The target is a DUF3168 domain-containing protein from a Prolixibacteraceae bacterium, and the chain used here may be only one domain of it.

Target sequence: MKTTDFAIDEIYRLISGSAIETPVYKLTKPSKKKDAEYIVLNTLPISAGVLQKCYVNVNYHVKDLSPGMADMVTLQEGTNALMALLEDVPAIGIIIDFEMQEYHRESQLEEHYSNIRLSVKIINT

The binder is a minibinder of 63 residues, and two of its helices face the target.

Starting binder sequence: GVTDKMFDHLVEAYFQLKREYGGSQSPEKLENEFRQVVRMYLKEKGLEATPEVYAELERRINQ

Predicted complex (target, then binder):
Amino acid sequence: MKTTDFAIDEIYRLISGSAIETPVYKLTKPSKKKDAEYIVLNTLPISAGVLQKCYVNVNYHVKDLSPGMADMVTLQEGTNALMALLEDVPAIGIIIDFEMQEYHRESQLEEHYSNIRLSVKIINT
Amino acid sequence: GVTDKMFDHLVEAYFQLKREYGGSQSPEKLENEFRQVVRMYLKEKGLEATPEVYAELERRINQ
């Protein structure tokens, strides 16, 4: 039986080991970091059993160009790069599928982010 | 070869997948995903998912 940490760690390893240089954080971004763009990974609850399922959110944040104005070029380019990376992953013991993608405004941070939600299935042998 | 314990695990995985999808997914999508699960499970055991393995799984699932 695996915990949500296993699912997060697998996605973290895939992104961090890639050509994508955007900083990646598990669960929360440290408050002292002032990145113009960054990725935060979090999850929904993990199921139990021989086949476990966990939704993993890949949240790609980009600073607004001006108040309320999303930097959509940067968001689209980074989103496409992440989806291309995560679509063609040779994974052993896990299955990764796209569930959905959408954009959100985070007005308190003056950012917009792309939520790429993955369905991660874990096969316990 | 594929043991009874391995078959029991794979049958359990099938019903977990079926339960998760309810009635909303096509039978083809469930079947394709289950076949992927079978291949990955057996590959970690150094085994192949042969037509005979799939036939035995179908027999056990329909009991």
């Amino acid at each position: 039986m695996k915990t949500t940490d296993f699912a997060i760690d697998e996605i973290y390893r895939l992104i961090s080991g890639s050509a994508i240089e955007t900083p990646v954080y598990k669960l929360t971004k440290p408050s002292k970091k002032k990145d113009a763009e960054y990725i935060v990974l979090n999850t929904l609850p993990i199921s139990a059993g021989v086949l476990q399922k966990c939704y993993v959110n890949v949240n790609y944040h980009v600073k607004d160009l001006s108040p309320g104005m999303a930097d959509m070029v940067t968001l689209q380019e980074g989103t496409n790069a992440l989806m291309a990376l995560l679509e063609d992953v040779p994974a052993i013991g896990i299955i990764i599928d796209f569930e959905m993608q959408e954009y959100h405004r985070e007005s308190q941070l003056e950012e917009h982010y792309s939520n790429i939600r993955l369905s991660v299935k874990i096969i316990n042998t | 070869g594929v043991t009874d314990k391995m078959f029991d695990h794979l049958v359990e995985a099938y019903f977990q997948l079926k339960r998760e999808y309810g009635g909303s997914q096509s039978p083809e999508k469930l079947e394709n995903e289950f076949r992927q699960v079978v291949r990955m499970y057996l590959k970690e055991k150094g085994l192949e998912a042969t037509p005979e393995v799939y036939a035995e799984l179908e027999r056990r699932i329909n009991q």

Every structure and every outcome described here was computed, and none was measured at the bench.

The site on the target combined greasy strand residues (L51, I95 and I123), two strand lysines (K53 and K121), and loop residues that were mostly small or polar (A48, G49, V50, A91, G93, N124 and T125). In the starting design, the binder's helix 1 lay along the V50 side. H9 and E12 touched V50, Q16 hydrogen-bonded to the target backbone at A48, V50 and L51, L17 rested on L51 and K121, and E20 formed a salt bridge with K53. Helix 2 covered the rest: E33 paired with K121 though the target's acidic D97 was close by, Q36 met I95, V37 met I123, and M40 sat among G93, I94, I95 and I123. Y41 touched I123 and T125, E44 hydrogen-bonded to T125 and to the backbone of G93, and K45 lay against T125.

Trial 1 made two substitutions in the starting design, which was then the best design so far: Q to S at position 16 and K to N at position 45. Q16 had supplied the hydrogen bonds to the backbone of A48, V50 and L51, and K45 had rested on T125. The predicted effect was neutral, and the best design so far stayed as it was. Both new side chains were shorter, and each kept only a faint contact, S16 with L51 and N45 with T125. Why losing those hydrogen bonds carried no visible cost is not clear from the contacts, and the pairing hides what either substitution did alone.

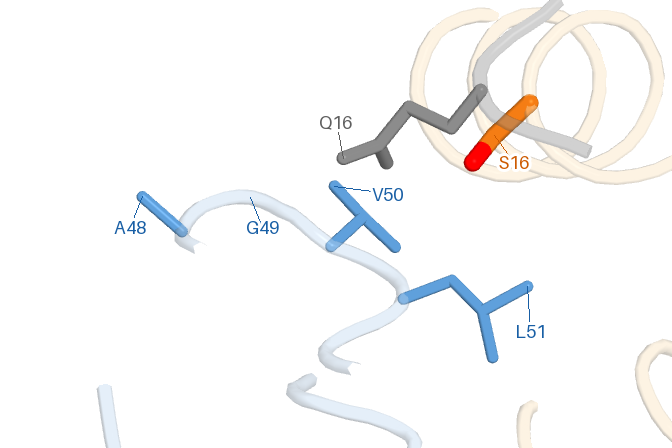
Q to S at binder position 16, with the old side chain in gray, the new one in orange, and target residues A48, G49, V50 and L51 in blue. In every panel, a dashed line is a polar contact in that particular model; the description keeps to bonds found in a majority of the models.

Trial 2 paired Y to N at position 21 with E to K at position 44. Y21, on helix 1, had only grazed the target's K121, while E44 had hydrogen-bonded to T125 and the G93 backbone. By the model, this version was neither more nor less likely to bind, so it was not carried forward. N21 had no steady contact, and K44 still lay against T125 but without the hydrogen bonds. Elsewhere, H9 gained a hydrogen bond to the backbone of N124 and E33 no longer packed against K121. These gains and losses may have roughly offset one another.

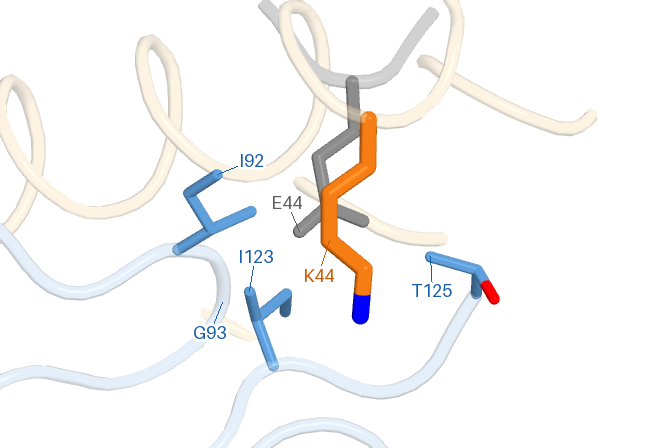
E to K at binder position 44, shown with target residues I92, G93, I123 and T125.

Trial 3 combined M to I at position 40 with E to Q at position 44. M40 had been buried among G93, I94, I95 and I123, and E44 had the contacts just described. The pair ranked level with the best design so far, which was kept. I40 held on to G93, I95 and I123 but gave up I94, and Q44 touched T125 without hydrogen bonding. H9 again gained a hydrogen bond to the N124 backbone, while Q16 lost its bond to A48 and E20 no longer packed on K53. With two substitutions and several knock-on changes, the neutral prediction cannot be assigned to either one.

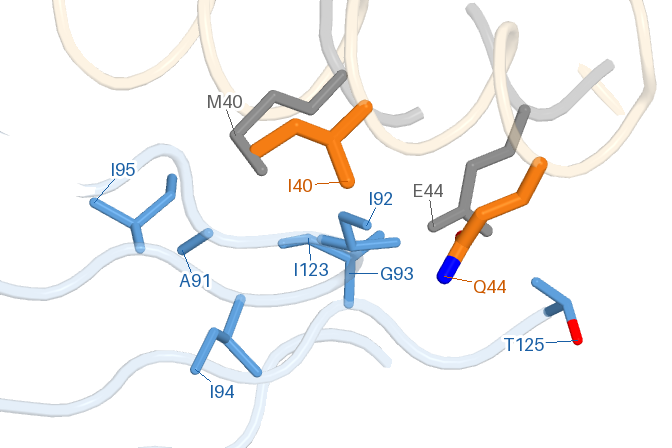
M to I at position 40 and E to Q at position 44 of the binder, shown with target residues A91, I92, G93, I94, I95, I123 and T125.

Trial 4 changed a single residue, Y to Q at position 41. The tyrosine's ring had rested on I123 and T125, and glutamine is polar with no ring. The modelled interaction got weaker, and the substitution was dropped. The model gave no trustworthy placement of the altered binder, so there are no new contacts to describe. A likely reason is that glutamine offers less greasy surface to I123 than tyrosine does.

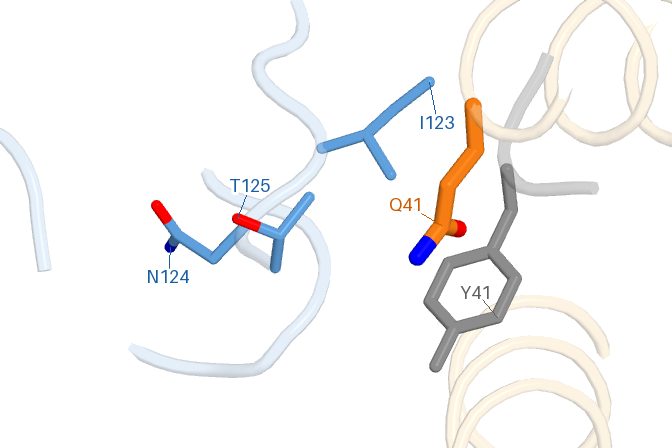
Y to Q at binder position 41, shown with target residues I123, N124 and T125.

Trial 5 made two substitutions on helix 1: H to E at position 9, where the histidine had touched V50, and E to Q at position 20, where the glutamate had paired with K53. This version ranked lower in the predictions, and the best design so far did not change. The predicted pose was too uncertain to read contacts from. Q20 has no charge to offer K53, which may have contributed, but the share due to E9 is unknown.

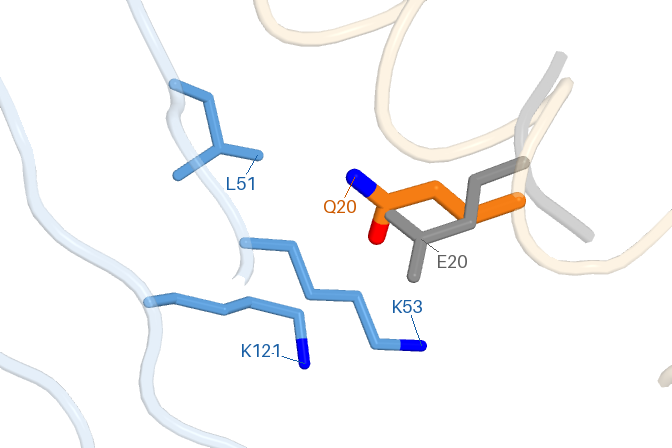
E to Q at binder position 20, shown with target residues L51, K53 and K121.

Trial 6 returned to position 41, this time with Y to N. The tyrosine was still the residue resting on I123 and T125, and asparagine is both smaller and more polar. The substitution was expected to hurt, and it was not kept. Again the model could not place the binder with confidence. The inference is the same as for glutamine: a small polar side chain probably covers I123 poorly.

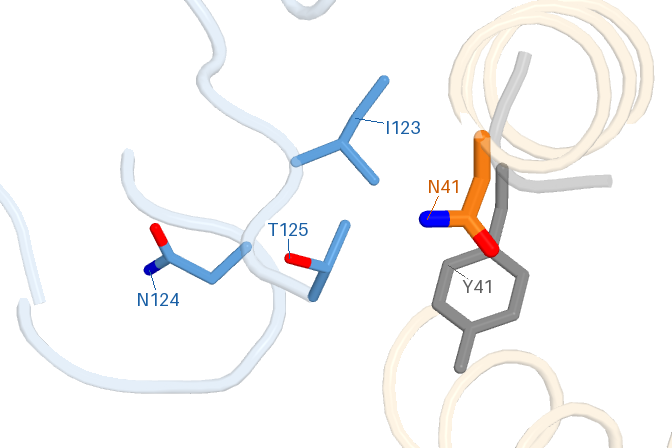
Y to N at binder position 41, shown with target residues I123, N124 and T125.

Trial 7 changed Q to R at position 16. The glutamine had hydrogen-bonded to the backbone of A48, V50 and L51 and packed on G49 and L51. Arginine can also form hydrogen bonds, but it is longer and positively charged. The predicted effect was negative, and Q16 stayed. No dependable pose emerged for the variant. Arginine's extra bulk and charge may have suited this close-packed stretch badly.

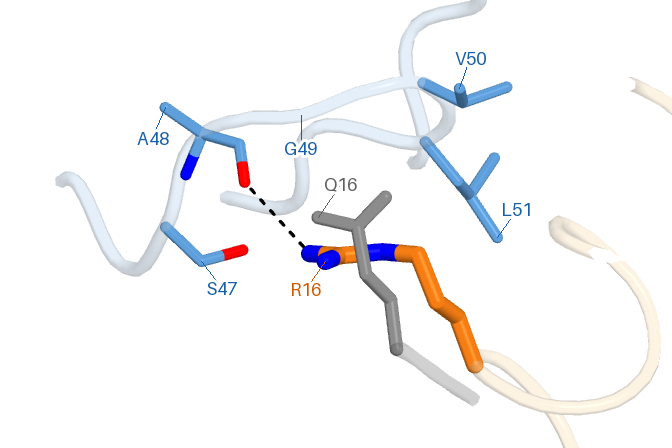
Q to R at binder position 16, shown with target residues S47, A48, G49, V50 and L51.

Trial 8 changed K to L at position 45, replacing a long charged side chain with a greasy one. K45 had lain against T125. The modelled interaction got stronger, and L45 was carried forward into the best design so far. L45 touched the same residue, T125, so the list of contacts barely shows the difference. One plausible reason is that leucine, having no charge to keep in water, is easier to bury against the methyl group of T125.

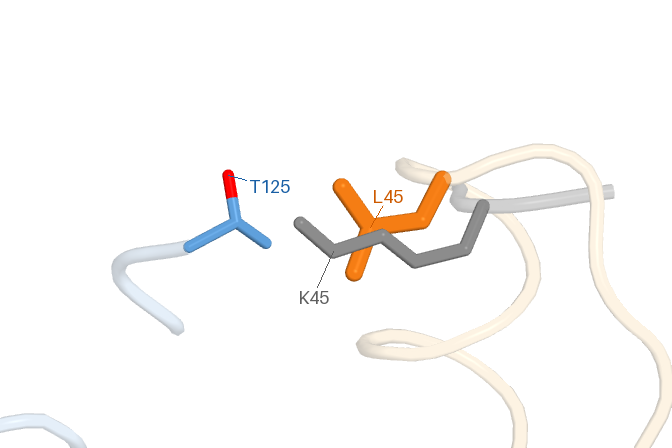
K to L at binder position 45, shown with target residue T125.

Trial 9 made two substitutions, L to F at position 17 and L to Q at position 45. L17 had packed on L51 and K121, and the newly adopted L45 on T125. By the model, this version was far less likely to bind, and it was set aside. The binder's placement could not be predicted reliably. F17 is bulkier than leucine and Q45 is more polar, and either change could have done harm. The trial does not separate them.

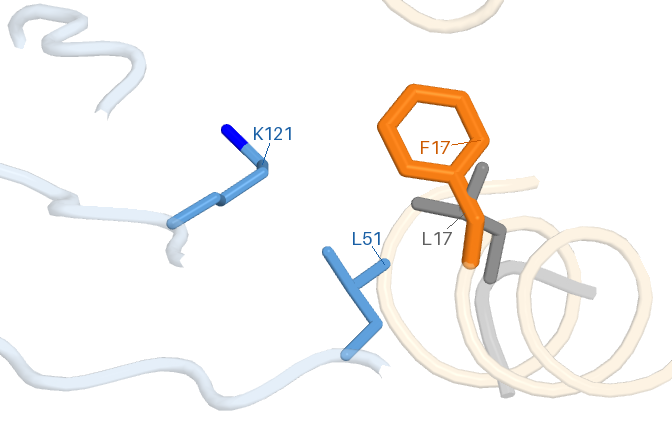
L to F at binder position 17, shown with target residues L51 and K121.

Trial 10 changed H to D at position 9, exchanging a ring for a short, negatively charged side chain where the histidine had touched V50. The variant ranked higher in the predictions, and D9 joined L45 in the best design so far. D9 still touched V50, as the histidine had. The contacts therefore do not explain the gain.

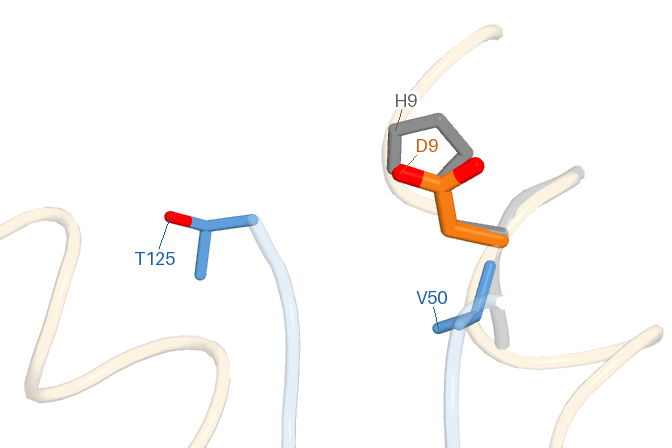
H to D at binder position 9, shown with target residues V50 and T125.

Trial 11 put two phenylalanines on helix 1, with E to F at position 12 and Q to F at position 16. E12 had packed on V50. Q16, in the best design so far, hydrogen-bonded to the backbone of L51 and packed on that residue. The pair was expected to hurt badly, and neither substitution was kept. The model reached no convincing arrangement of the complex. Phenylalanine cannot replace the side-chain hydrogen bond of Q16, and two large rings may have crowded the helix, though the trial cannot say which position mattered more.

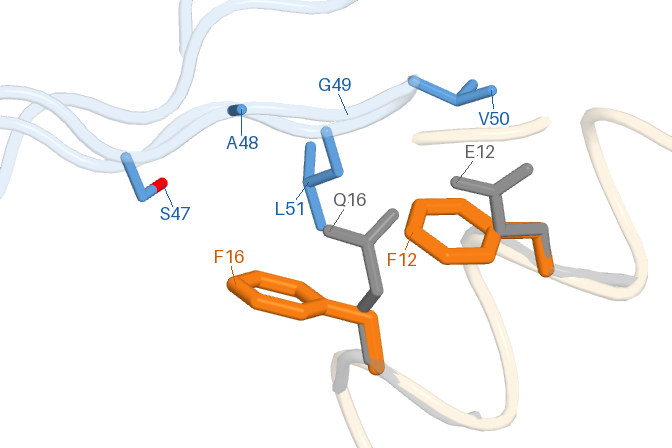
Q to F at position 16 and E to F at position 12 of the binder, with the variant laid onto the earlier design's pose, shown with target residues S47, A48, G49, V50 and L51.

Trial 12 changed E to W at position 33. The glutamate had formed a salt bridge with K121 while sitting near D97, whose like charge would repel it. Tryptophan is large, aromatic and uncharged. The modelled interaction got much weaker, and E33 remained. W33 now packed on I95 and D97, and Y21 gained a hydrogen bond to S119, but L17 lost its contact with K121. The large ring probably disturbed its surroundings more than its new contacts repaid.

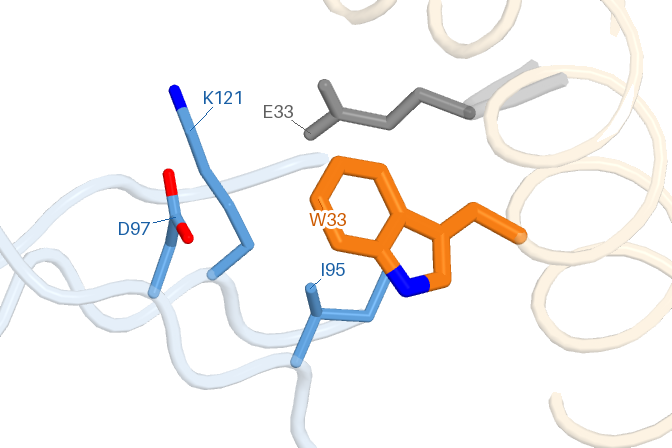
E to W at binder position 33, shown with target residues I95, D97 and K121.

Trial 13 tested Q to Y at position 16, where the glutamine was hydrogen-bonded to the backbone of L51 and packed on it. The variant ranked lower in the predictions, and the best design so far was unchanged. This time the contacts could be read: Y16 packed on L51 and K121, and the neighboring A13 also came to rest on L51. The hydrogen bond to the backbone was gone. More packing evidently did not make up for the change, perhaps because the tyrosine was too large for the spot.

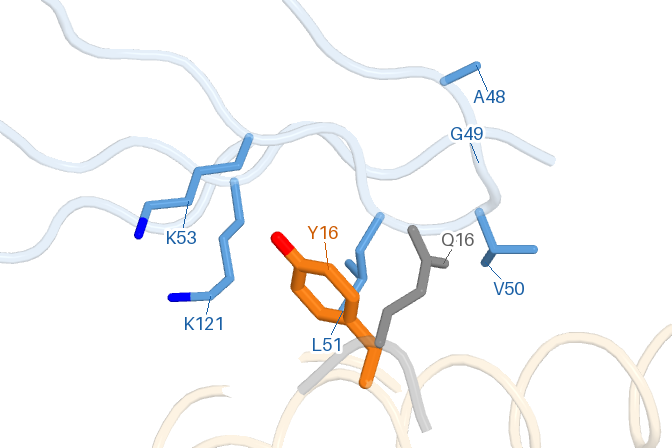
Q to Y at binder position 16, shown with target residues A48, G49, V50, L51, K53 and K121.

Trial 14 joined E to D at position 20 with Q to G at position 36. By now E20 formed salt bridges with both K53 and K121, and Q36 packed on I95. The predicted effect was negative, and both original residues stayed. D20 has the same charge on a shorter side chain, and it only grazed the two lysines. G36, with no side chain, had no steady contact. Reduced reach at both positions is a reasonable explanation, but the loss cannot be divided between them.

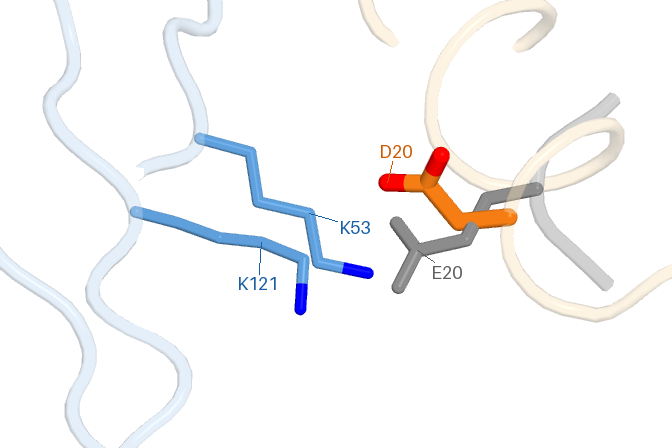
E to D at binder position 20, shown with target residues K53 and K121.

Trial 15 changed Y to R at position 41. The tyrosine now touched N124 as well as I123 and T125, and arginine is long and positively charged. The model made this variant far less likely to bind, and Y41 stayed. The pose was too poorly defined to show where R41 went. A charged side chain is probably costly to place against greasy I123.

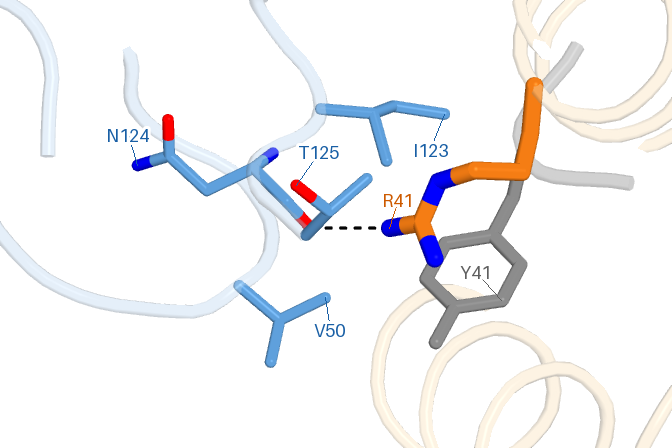
Y to R at binder position 41, shown with target residues V50, I123, N124 and T125.

Trial 16 changed K to R at position 5, near the start of helix 1, where the lysine had made only a passing contact with T125. The predicted effect was close to nil, and the best design so far kept its lysine. R5 had no steady contact with the target. Since the charge was the same and the position lay at the margin of the interface, little change is unsurprising.

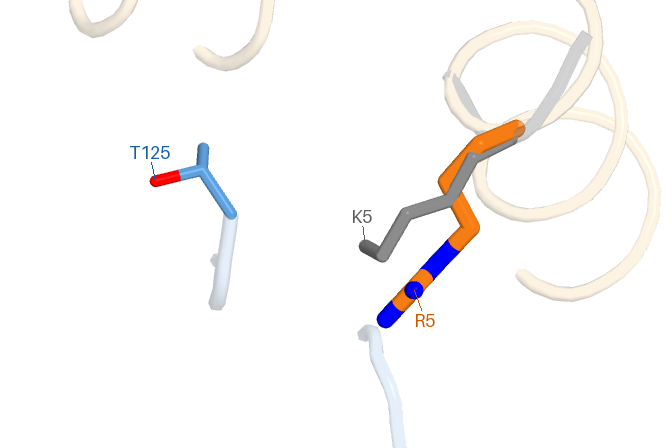
K to R at binder position 5, shown with target residue T125.

Trial 17 brought back M to I at position 40, now alone and in a design that carried D9 and L45. M40 had packed on G93, I94, I95 and I123. The substitution was expected to help, and I40 was carried forward. I40 packed on A91, G93, I95 and I123, giving up I94 for A91, and Q16 regained a hydrogen bond to the V50 backbone. The compact, greasy isoleucine probably suited this mostly greasy patch. In trial 3 it had shown no benefit, but there it came with Q44 and in an earlier design.

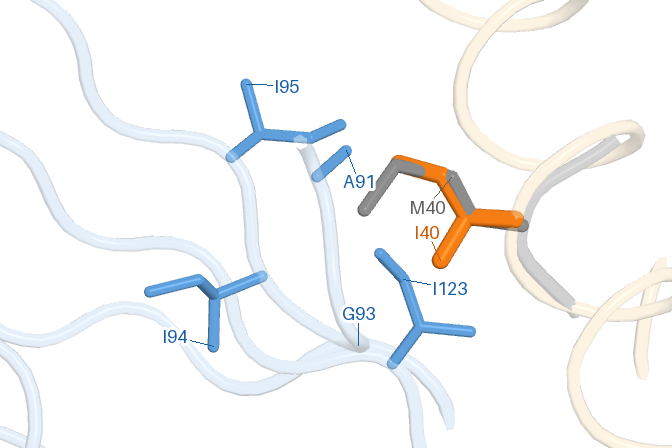
M to I at binder position 40, shown with target residues A91, G93, I94, I95 and I123.

Trial 18 made two substitutions on helix 2, E to D at position 33 and E to M at position 44. E33 had its salt bridge with K121 and its unfavorable neighbor D97. E44 had hydrogen-bonded to the G93 backbone and packed on T125. The pair ranked higher in the predictions, and both substitutions were carried forward. D33 had no steady contact with the target, while M44 packed on G93, I123 and T125, and V37 gained a contact with L51. The wider greasy contact around M44 is a plausible source of the gain, but the two substitutions were never tested apart.

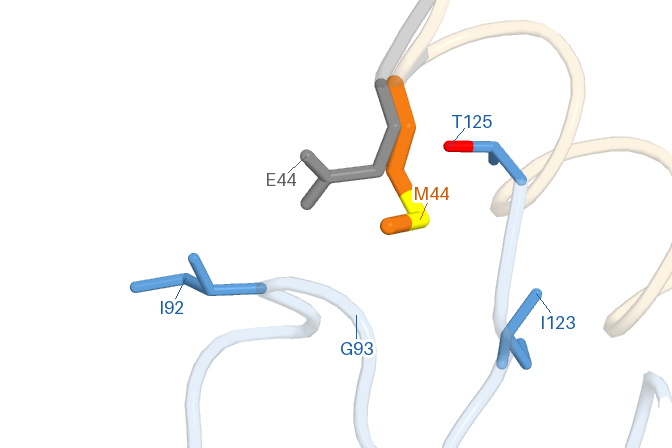
E to M at binder position 44, shown with target residues I92, G93, I123 and T125.

The best design overall was the one that came out of trial 18, carrying D9, D33, I40, M44 and L45. It ranked far higher than the starting design by the model, with a confidently predicted interface.

Final binder sequence: GVTDKMFDDLVEAYFQLKREYGGSQSPEKLENDFRQVVRIYLKMLGLEATPEVYAELERRINQ

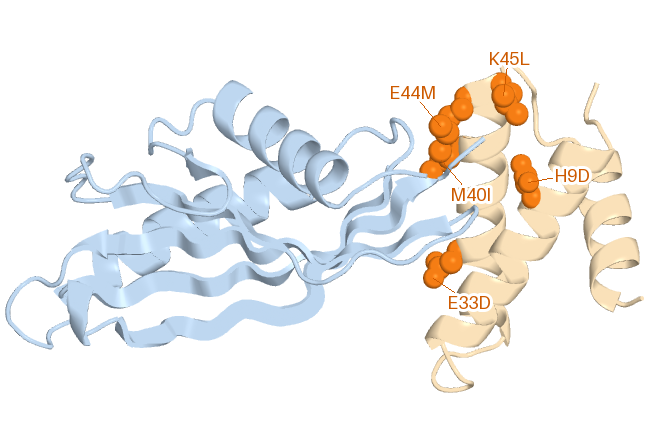
The whole final complex, with the target in pale blue, the binder in pale orange, and the side chains that differ from the start as orange spheres.

For this target, the predictions favored a binder whose second helix presents a greasy face to I95, I123, G93 and T125. At position 41 they favored tyrosine, since glutamine, asparagine and arginine each ranked lower when tried alone. At position 40, isoleucine was favored in the later design, though it was neutral earlier alongside another substitution. Leucine at position 45 was favored over lysine. Methionine at position 44 looked promising, but it was tested only together with D33, while lysine and glutamine there, also in pairs, brought no gain.

On helix 1, the predictions favored keeping glutamine at position 16, where it can hydrogen-bond to the target backbone around L51. Arginine and tyrosine both ranked lower there, and phenylalanine did too as part of a pair. Serine, also in a pair, was neutral, so those hydrogen bonds may matter less than avoiding bulk. A glutamate at position 20, long enough to reach K53 and K121, looked worth keeping, though both of its replacements came with a second substitution. The same doubt applies to leucine at position 17. Aspartate at position 9 was favored for reasons the contacts do not show, and the glutamate tried there came with another change, so negative charge alone should not be taken as the rule.

What the predictions spoke against was polar or charged side chains in place of Y41, bulky ones at position 16, and tryptophan at position 33. The salt bridge from position 33 to K121 seemed dispensable, since the final design ranked higher without it.